# Swapping residues in a minibinder for a YokE-like PH domain-containing protein

The target is a YokE-like PH domain-containing protein from an Oscillospiraceae bacterium.

Target sequence: MMTFKKYCEENNLDQNKALEIVVSSDEGVLATRGAFTGYFAEITDTSMICTNDKLGIRKELPFADFNAAEFAISNGYLWIKCVVNGKFFAFNTTRKAWGAPAGKLLIQKISEKITIENMKDHEHYMGKWFFIYMWK

Starting binder sequence: MLTIDEVIDKNGEELGEAIADVLSKYDKDNFMISFYYEDEDDDEEKISSFFFTREELEKLADYIYKKFYA

Here is the predicted structure of the unmutated complex.
Amino acid sequence: MMTFKKYCEENNLDQNKALEIVVSSDEGVLATRGAFTGYFAEITDTSMICTNDKLGIRKELPFADFNAAEFAISNGYLWIKCVVNGKFFAFNTTRKAWGAPAGKLLIQKISEKITIENMKDHEHYMGKWFFIYMWK
Amino acid sequence: MLTIDEVIDKNGEELGEAIADVLSKYDKDNFMISFYYEDEDDDEEKISSFFFTREELEKLADYIYKKFYA
Repeated sequence: MMTFKKYCEENNLDQNKALEIVVSSDEGVLATRGAFTGYFAEITDTSMICTNDKLGIRKELPFADFNAAEFAISNGYLWIKCVVNGKFFAFNTTRKAWGAPAGKLLIQKISEKITIENMKDHEHYMGKWFFIYMWK
Repeated sequence: MLTIDEVIDKNGEELGEAIADVLSKYDKDNFMISFYYEDEDDDEEKISSFFFTREELEKLADYIYKKFYA
């Protein structure tokens, strides 16, 4: 019911640097293990800050602590499966959010120190300077 | 970070062929196109990603076609 836009307004957050994510796998990166938990993610120059006010969780994940990452597709969503300080952490967001400035920025920031691996067994087109992933 | 127009200027013919190919071969509704480039400041390979519905990708294909072949 509270929209992402309303949340940003109430907290003076730049909508171009924040997005909603859903976490399905979390080996203690965000201190909560559970099915499909929503977080608000803010993207700073150095960190991804994940907040869930209902659970009382606010965690800063420095991009320097990301050890590995891989794109994945499951349940009609594009996910990033990553390892942060040796612990698994997988999240998704909507297609619209991935294509918005904040989603693009998040992918860019994660990729600055590590390669986000392509999903090798998923349908794709591989070009010289680009690739296309596709899903239902 | 690259814009879609910068990518089209650099790789438009291949991109247009790729889009036409995936639209004709696969019954999918969601697409991510990711582009690798080198950032001149740090000389490292980086990625820019763009997300499309099928309808949006069809419109992109039409745009590319008109730019190079119309």

Every structure and binding outcome here comes from a prediction model, not from measurement.

## K to P at position 28

Swapping this binder loop residue to proline leaves predicted affinity about level. The lysine forms a salt bridge with the target's E123 and rests against M134 and W135. Proline gives up the charge but keeps both hydrophobic contacts, which suggests the bridge is dispensable here. The starting design remains the running best.

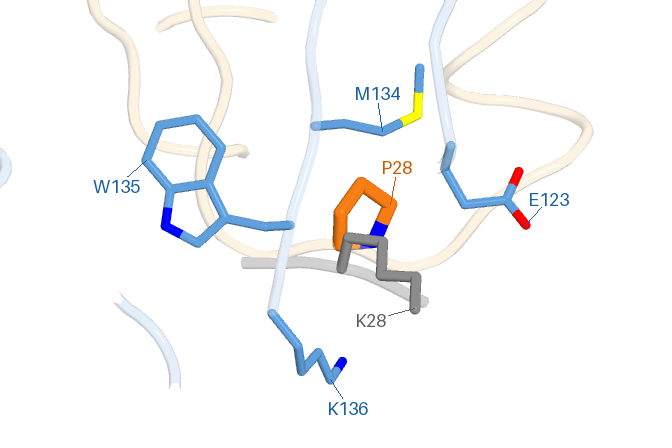
K to P at position 28 near target E123, M134 and W135, with the old side chain gray, the new one orange and target residues blue. Only one of the repeated predictions is pictured each time, with dashes for its possible hydrogen bonds; the description keeps to bonds found in a majority of the models.

## M to L at position 32

With leucine in the binder's first strand, the modelled interface improves. Methionine touches the target's F71, L78, F131, Y133 and W135. Leucine lets go of L78 and F131, adds M119 and keeps the rest, including the backbone hydrogen bond with Y133. A less flexible hydrophobic side chain may settle more readily into this largely aromatic patch. The variant becomes the running best.

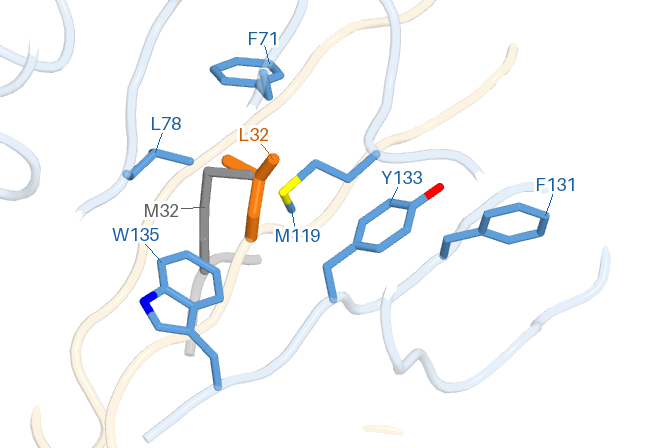
M to L at position 32 among target F71, L78, M119, Y133 and W135.

## N to Y at position 11 and Y to P at position 36

Predicted affinity rises with this pair. In the binder's first helix, Y11 meets the target's W129 as asparagine did, now with an aromatic ring. In the first strand, P36 keeps contact with target F131 but loses tyrosine's hydrogen bonds to N118 and the W129 backbone. The binder's S34 bonds to N118 instead. Neither swap can be credited alone, and both join the running best.

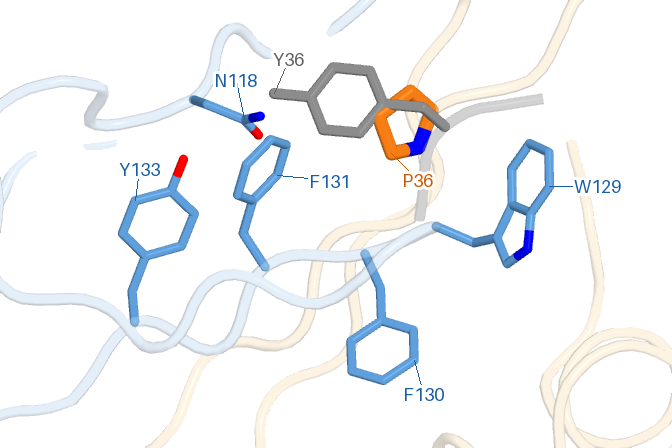
Y to P at position 36 beside target N118, W129 and F131.

## S to N at position 49

Asparagine in the binder's second strand makes predicted affinity fall sharply. Both residues touch the target's F71, but the hydrogen bond from binder S34 to target N118 disappears. A larger polar group may fit poorly beside the aromatic ring. The running best keeps serine.

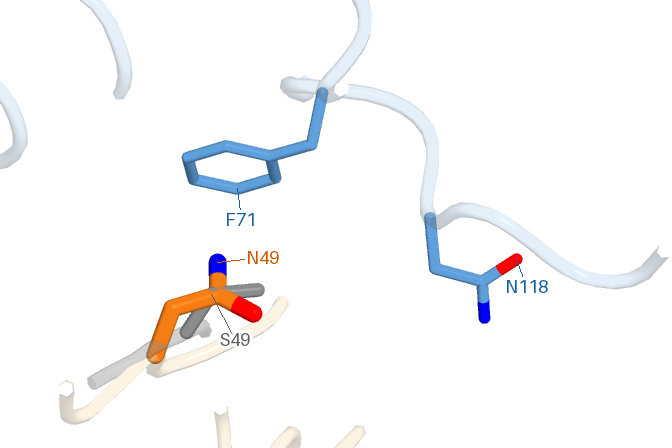
S to N at position 49 with target F71 and N118.

## K to Y at position 28 and S to N at position 49

Together, these swaps make the modelled interface deteriorate badly. Y28 replaces the salt bridge to target E123 with a hydrogen bond, keeps M134 and W135, and reaches K136. N49 still touches target F71. Since N49 is costly by itself, the drop says little about tyrosine. Neither is kept.

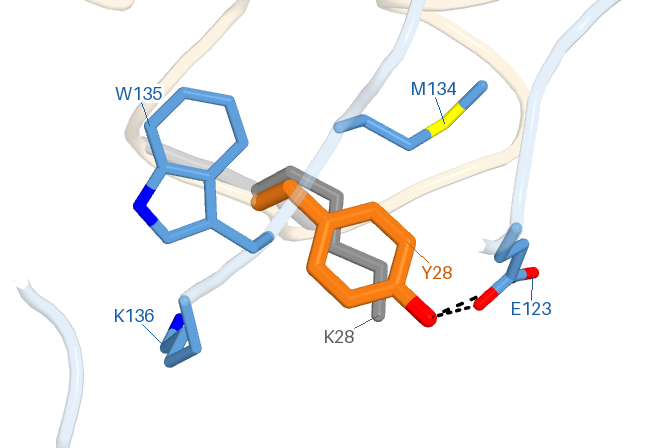
K to Y at position 28 with target E123, M134, W135 and K136.

## L to Y at position 32

Predicted affinity falls steeply with tyrosine here. It keeps the backbone bond to target Y133 and reaches L78 and I107, but loses leucine's contact with M119. The binder's S34, I47 and S49 also lose hold of target N118, T115 and F71, respectively. The bulky ring probably unsettles the neighboring strand contacts, so leucine stays.

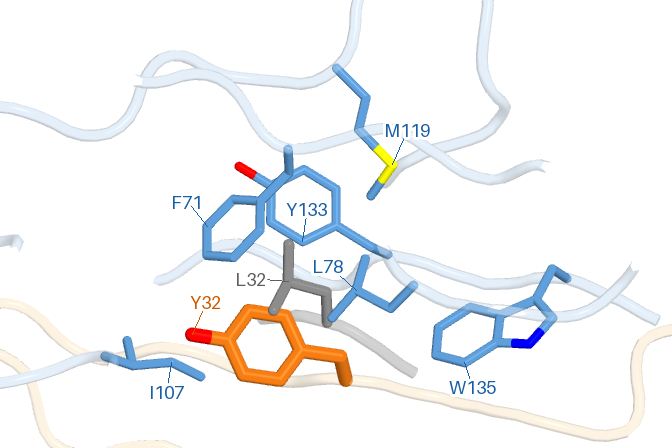
L to Y at position 32 among target F71, L78, I107, M119 and W135.

## D to E at position 9 and S to N at position 49

This pairing brings a large fall in predicted affinity. Position 9, in the binder's first helix, has no lasting target contact with either acid, and N49 sits against target F71 as serine does. The contacts don't explain the loss, though the earlier results point to N49. Both swaps are dropped.

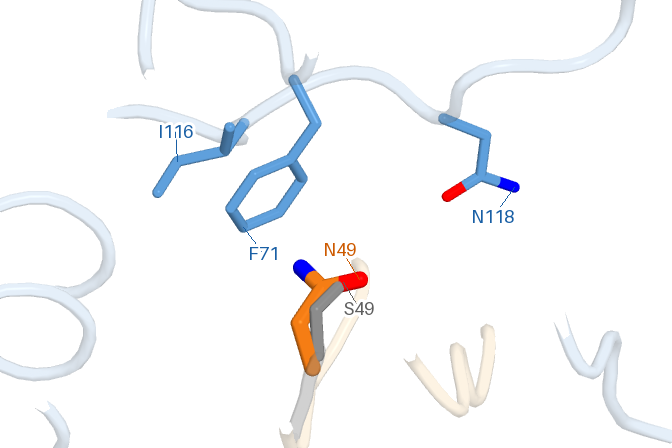
S to N at position 49 near target F71, I116 and N118.

## D to E at position 21 and S to A at position 48

The modelled interface deteriorates with these swaps. In the binder's first helix, the longer E21 leans on target Y125, which aspartate only grazes. Position 48, in the second strand, makes no stable target contact either way. Binder V22 gains target I132, while S34 loses its bond to N118. The swaps' effects can't be separated, and the running best stands.

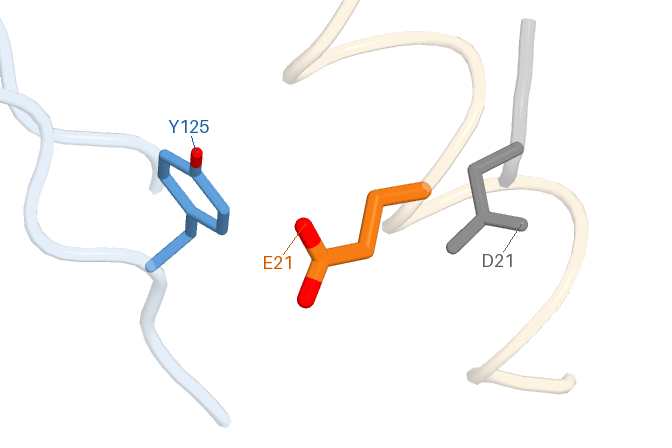
D to E at position 21 next to target Y125.

## D to E at position 29 and S to N at position 49

Predicted affinity falls for this variant, which is set aside. In the binder's first strand, E29 keeps the backbone bond with target W135 but loses aspartate's salt bridge to K136, so matching the charge does not preserve the pairing. N49 stays against target F71 and adds a hydrogen bond to the I116 backbone, while binder S34 loses N118. With N49 present, glutamate's own effect is uncertain.

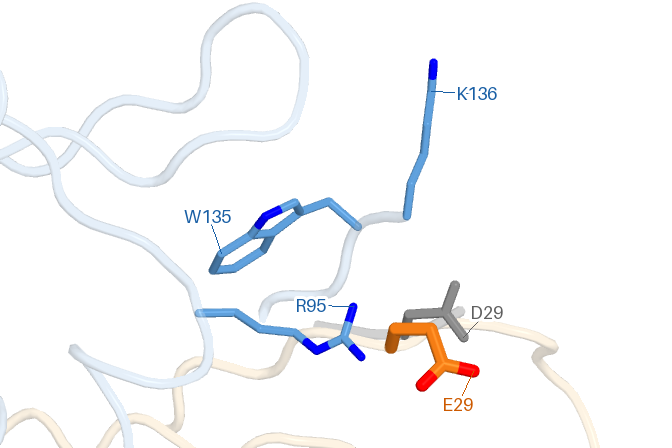
D to E at position 29 near target R95, W135 and K136.

## M to S at position 1

Serine at the binder's N-terminus leaves the modelled interface about as good as before. Methionine lies against the target's Q108, whereas serine only brushes Q108, S111 and E112. This terminal contact seems to contribute little, and the running best is unchanged.

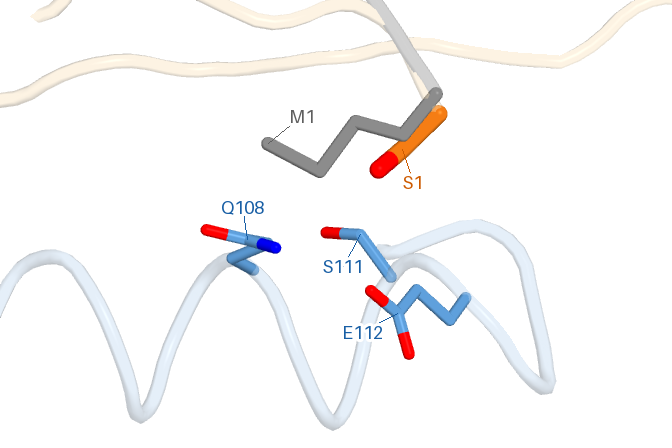
M to S at position 1 near target Q108, S111 and E112.

## K to L at position 28

With leucine in this loop, predicted affinity falls. It keeps the target's M134 and W135 and adds K136, but cannot form the salt bridge to E123. Proline lost that bridge without apparent cost, so charge alone is an unlikely explanation. Leucine may instead disturb the binder's neighboring D29, which no longer nestles against K136. Lysine stays.

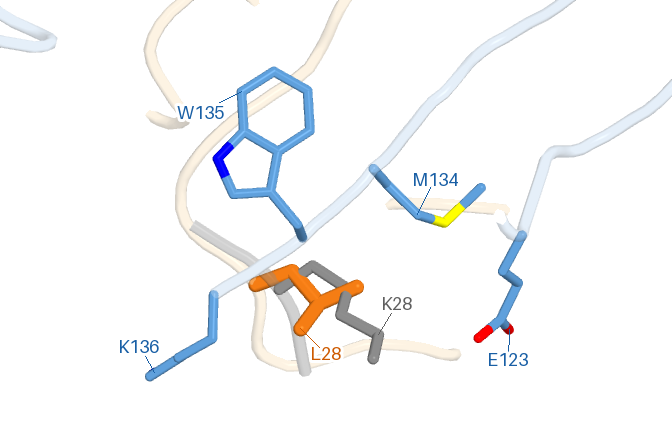
K to L at position 28 with target E123, M134, W135 and K136.

## D to Q at position 29 and F to I at position 51

The modelled interface deteriorates severely, and neither swap is kept. Neutral Q29 loses both the salt bridge to target K136 and the backbone bond with W135. In the binder's second strand, I51 keeps target W98 but trades phenylalanine's contacts with R95 and W135 for L78 and I107. Both swaps loosen the hold on W135, a plausible cause, though their shares are unknown.

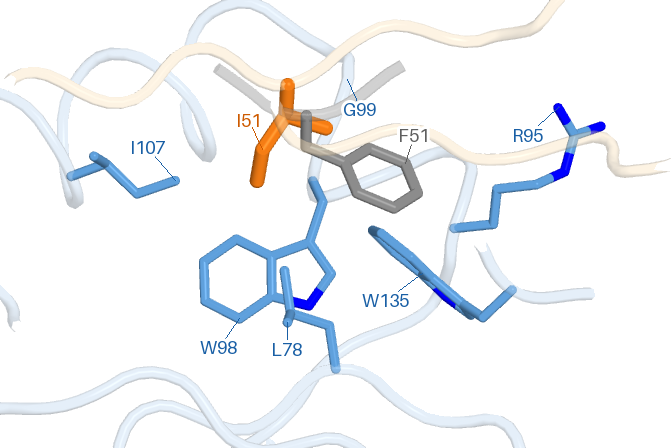
F to I at position 51 among target L78, R95, W98, I107 and W135.

## E to T at position 56

Threonine in the binder's second helix makes predicted affinity fall heavily. Glutamate only skims the target's G99, and threonine has no lasting contact. Yet the whole binder shifts, losing the salt bridge from its K28 to target E123 and the contact from its L32 to F71. Local contacts don't explain this, although β-branched threonine is generally less comfortable in helices. Glutamate stays.

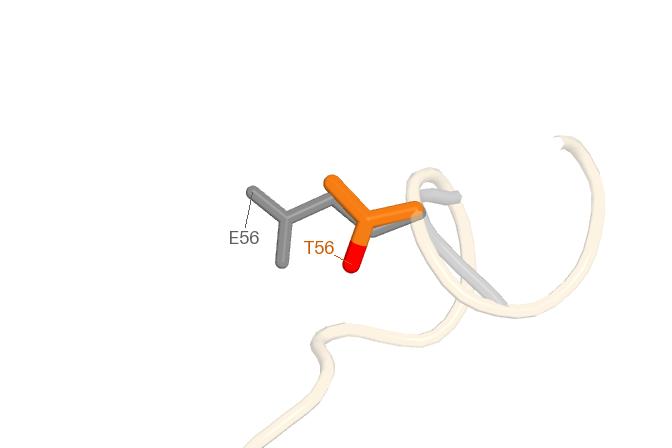
E to T at position 56, with the old binder laid onto the new pose and no target residue close enough to draw.

## I to V at position 47

Predicted affinity falls when this residue in the binder's second strand is shortened. Isoleucine spans the target's T115 and N118, while valine reaches only T115. Both suit a strand, so the missing carbon's reach is the likely difference. The running best keeps isoleucine.

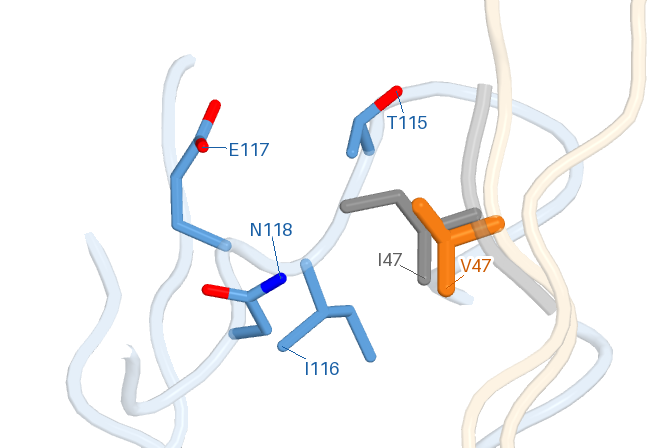
I to V at position 47 beside target T115 and N118.

## L to K at position 15

Lysine in the binder's first helix makes the modelled interface deteriorate greatly. It keeps leucine's contact with target F130 and adds W129, but binder E14 loses its hydrogen bond to the backbone of target K128. Placing a charge against this aromatic surface probably costs more than the added contact returns. The swap is discarded.

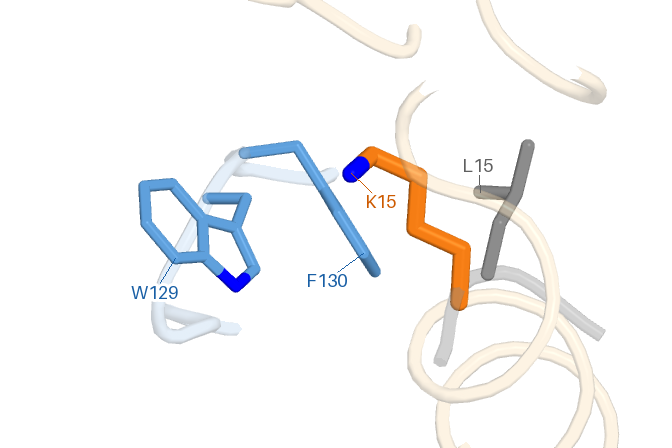
L to K at position 15 against target W129 and F130.

## L to M at position 15 and S to P at position 34

Predicted affinity falls a long way with this combination. M15 touches target F130 just as leucine does. In the first strand, P34 sits against target N118, F131 and Y133 but loses serine's hydrogen bonds to N118 and the F131 backbone. Proline has no backbone NH to donate for strand pairing, making it the likelier cause, though it is not tested alone. Neither swap is carried forward.

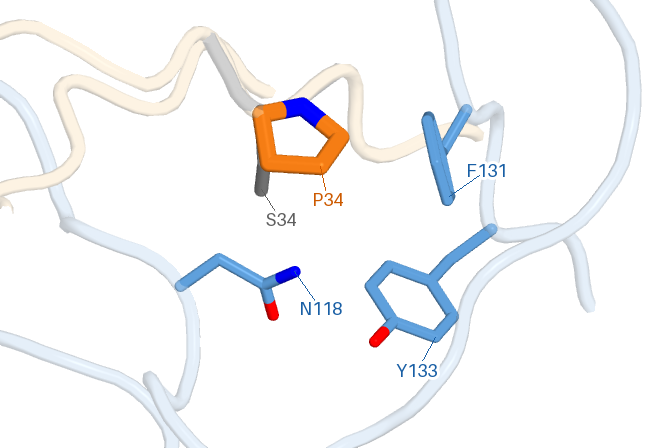
S to P at position 34 near target N118, F131 and Y133, with the old binder laid onto the new pose.

## N to S at position 30

With serine at this spot in the binder's first strand, predicted affinity rises sharply. It keeps asparagine's contact and backbone bond with target W135, while giving up a hydrogen bond to the K136 backbone. Elsewhere, the binder's M1, D29 and F51 gain target S111, R95 and G99, respectively. The smaller side chain may let the binder seat more closely. This variant becomes the running best.

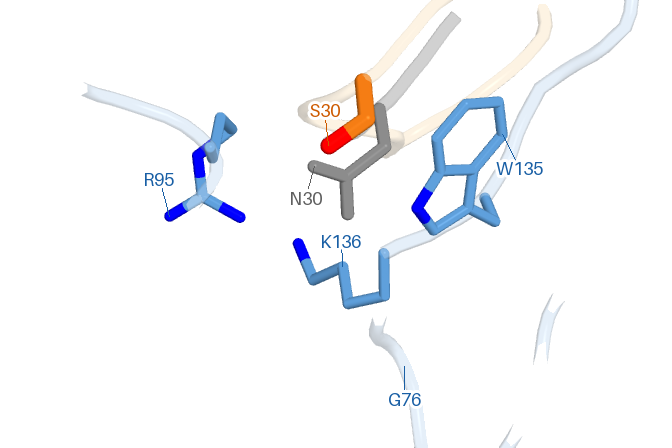
N to S at position 30 near target R95, W135 and K136.

## K to Y at position 28 and S to N at position 30

The modelled interface deteriorates with this pair. Y28 again trades the salt bridge with target E123 for a hydrogen bond and reaches K136. N30 adds contact with target R95 and bonds to the W135 and K136 backbones, while binder D29 loses its close fit against K136. Undoing the serine swap could explain the decline, so tyrosine's role stays unclear. The running best holds.

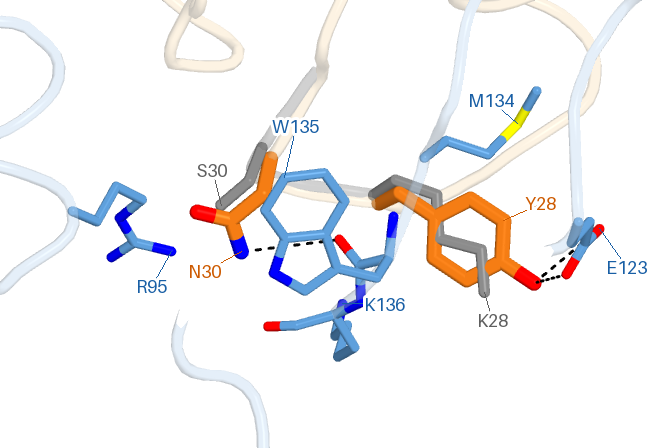
S to N at position 30 and K to Y at position 28 with target R95, E123, W135 and K136.

## E to L at position 56

Leucine here produces a steep fall in predicted affinity. In the running best, E56 now touches the target's G99 and forms a salt bridge with K104. Leucine loses both, and the binder shifts until L56 just grazes the target's S24, S25, D26 and F88. Threonine also shifted the pose before that bridge was present, and leucine suits helices, so neither the bridge nor helix preference explains both results. Glutamate seems to help position the binder, and it stays.

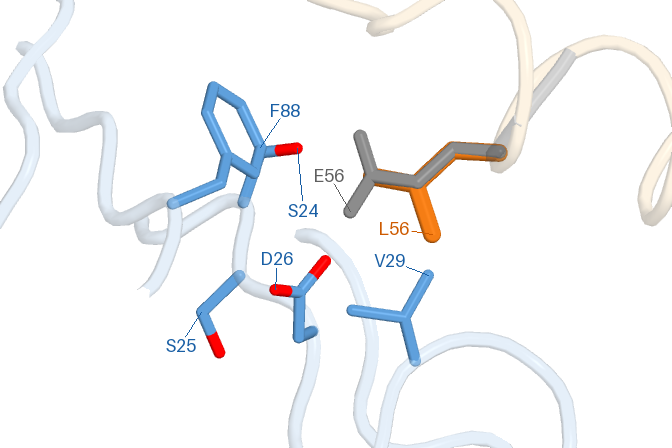
E to L at position 56 near target S24, S25, D26 and F88, with the old binder laid onto the new pose.

## The overall best design

The best design carries N to Y at position 11, N to S at position 30, M to L at position 32 and Y to P at position 36. Its predicted affinity is far above the starting design's, and its interface is modelled with confidence.

Final binder sequence: MLTIDEVIDKYGEELGEAIADVLSKYDKDSFLISFPYEDEDDDEEKISSFFFTREELEKLADYIYKKFYA

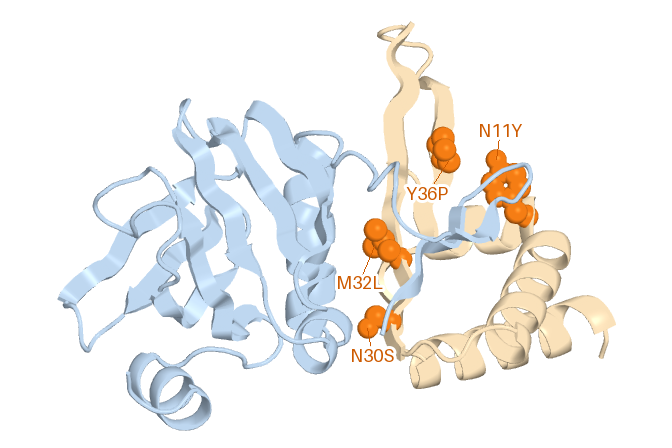
The final complex, with the target pale blue, the binder pale orange and side chains that differ from the start as orange spheres.

## What this target wants from a binder

The predictions favor a binder strand that pairs with the target's F131, Y133 and W135 through the backbones of positions 29, 30, 32 and 34. Along it, they favor aspartate at 29 for target K136, small serine at 30, leucine at 32 for the patch around F71 and M119, and serine at 34 for N118. Y11 and P36 are supported only as a pair.

Around that strand, the favored binder residues are hydrophobic L15 against target F130, I47 reaching T115 and N118, small S49 beside F71, and E56 near K104. Aromatic F51 sits by target W98 and W135, though it was never changed alone. Position 1 tolerates serine, and position 28 accepts lysine or proline better than leucine.

The models disfavor lysine at 15, tyrosine at 32, valine at 47, asparagine at 49, threonine or leucine at 56, and probably proline at 34. Well-sized side chains that preserve the strand pairing appear to serve this target better than ones that simply touch more of it.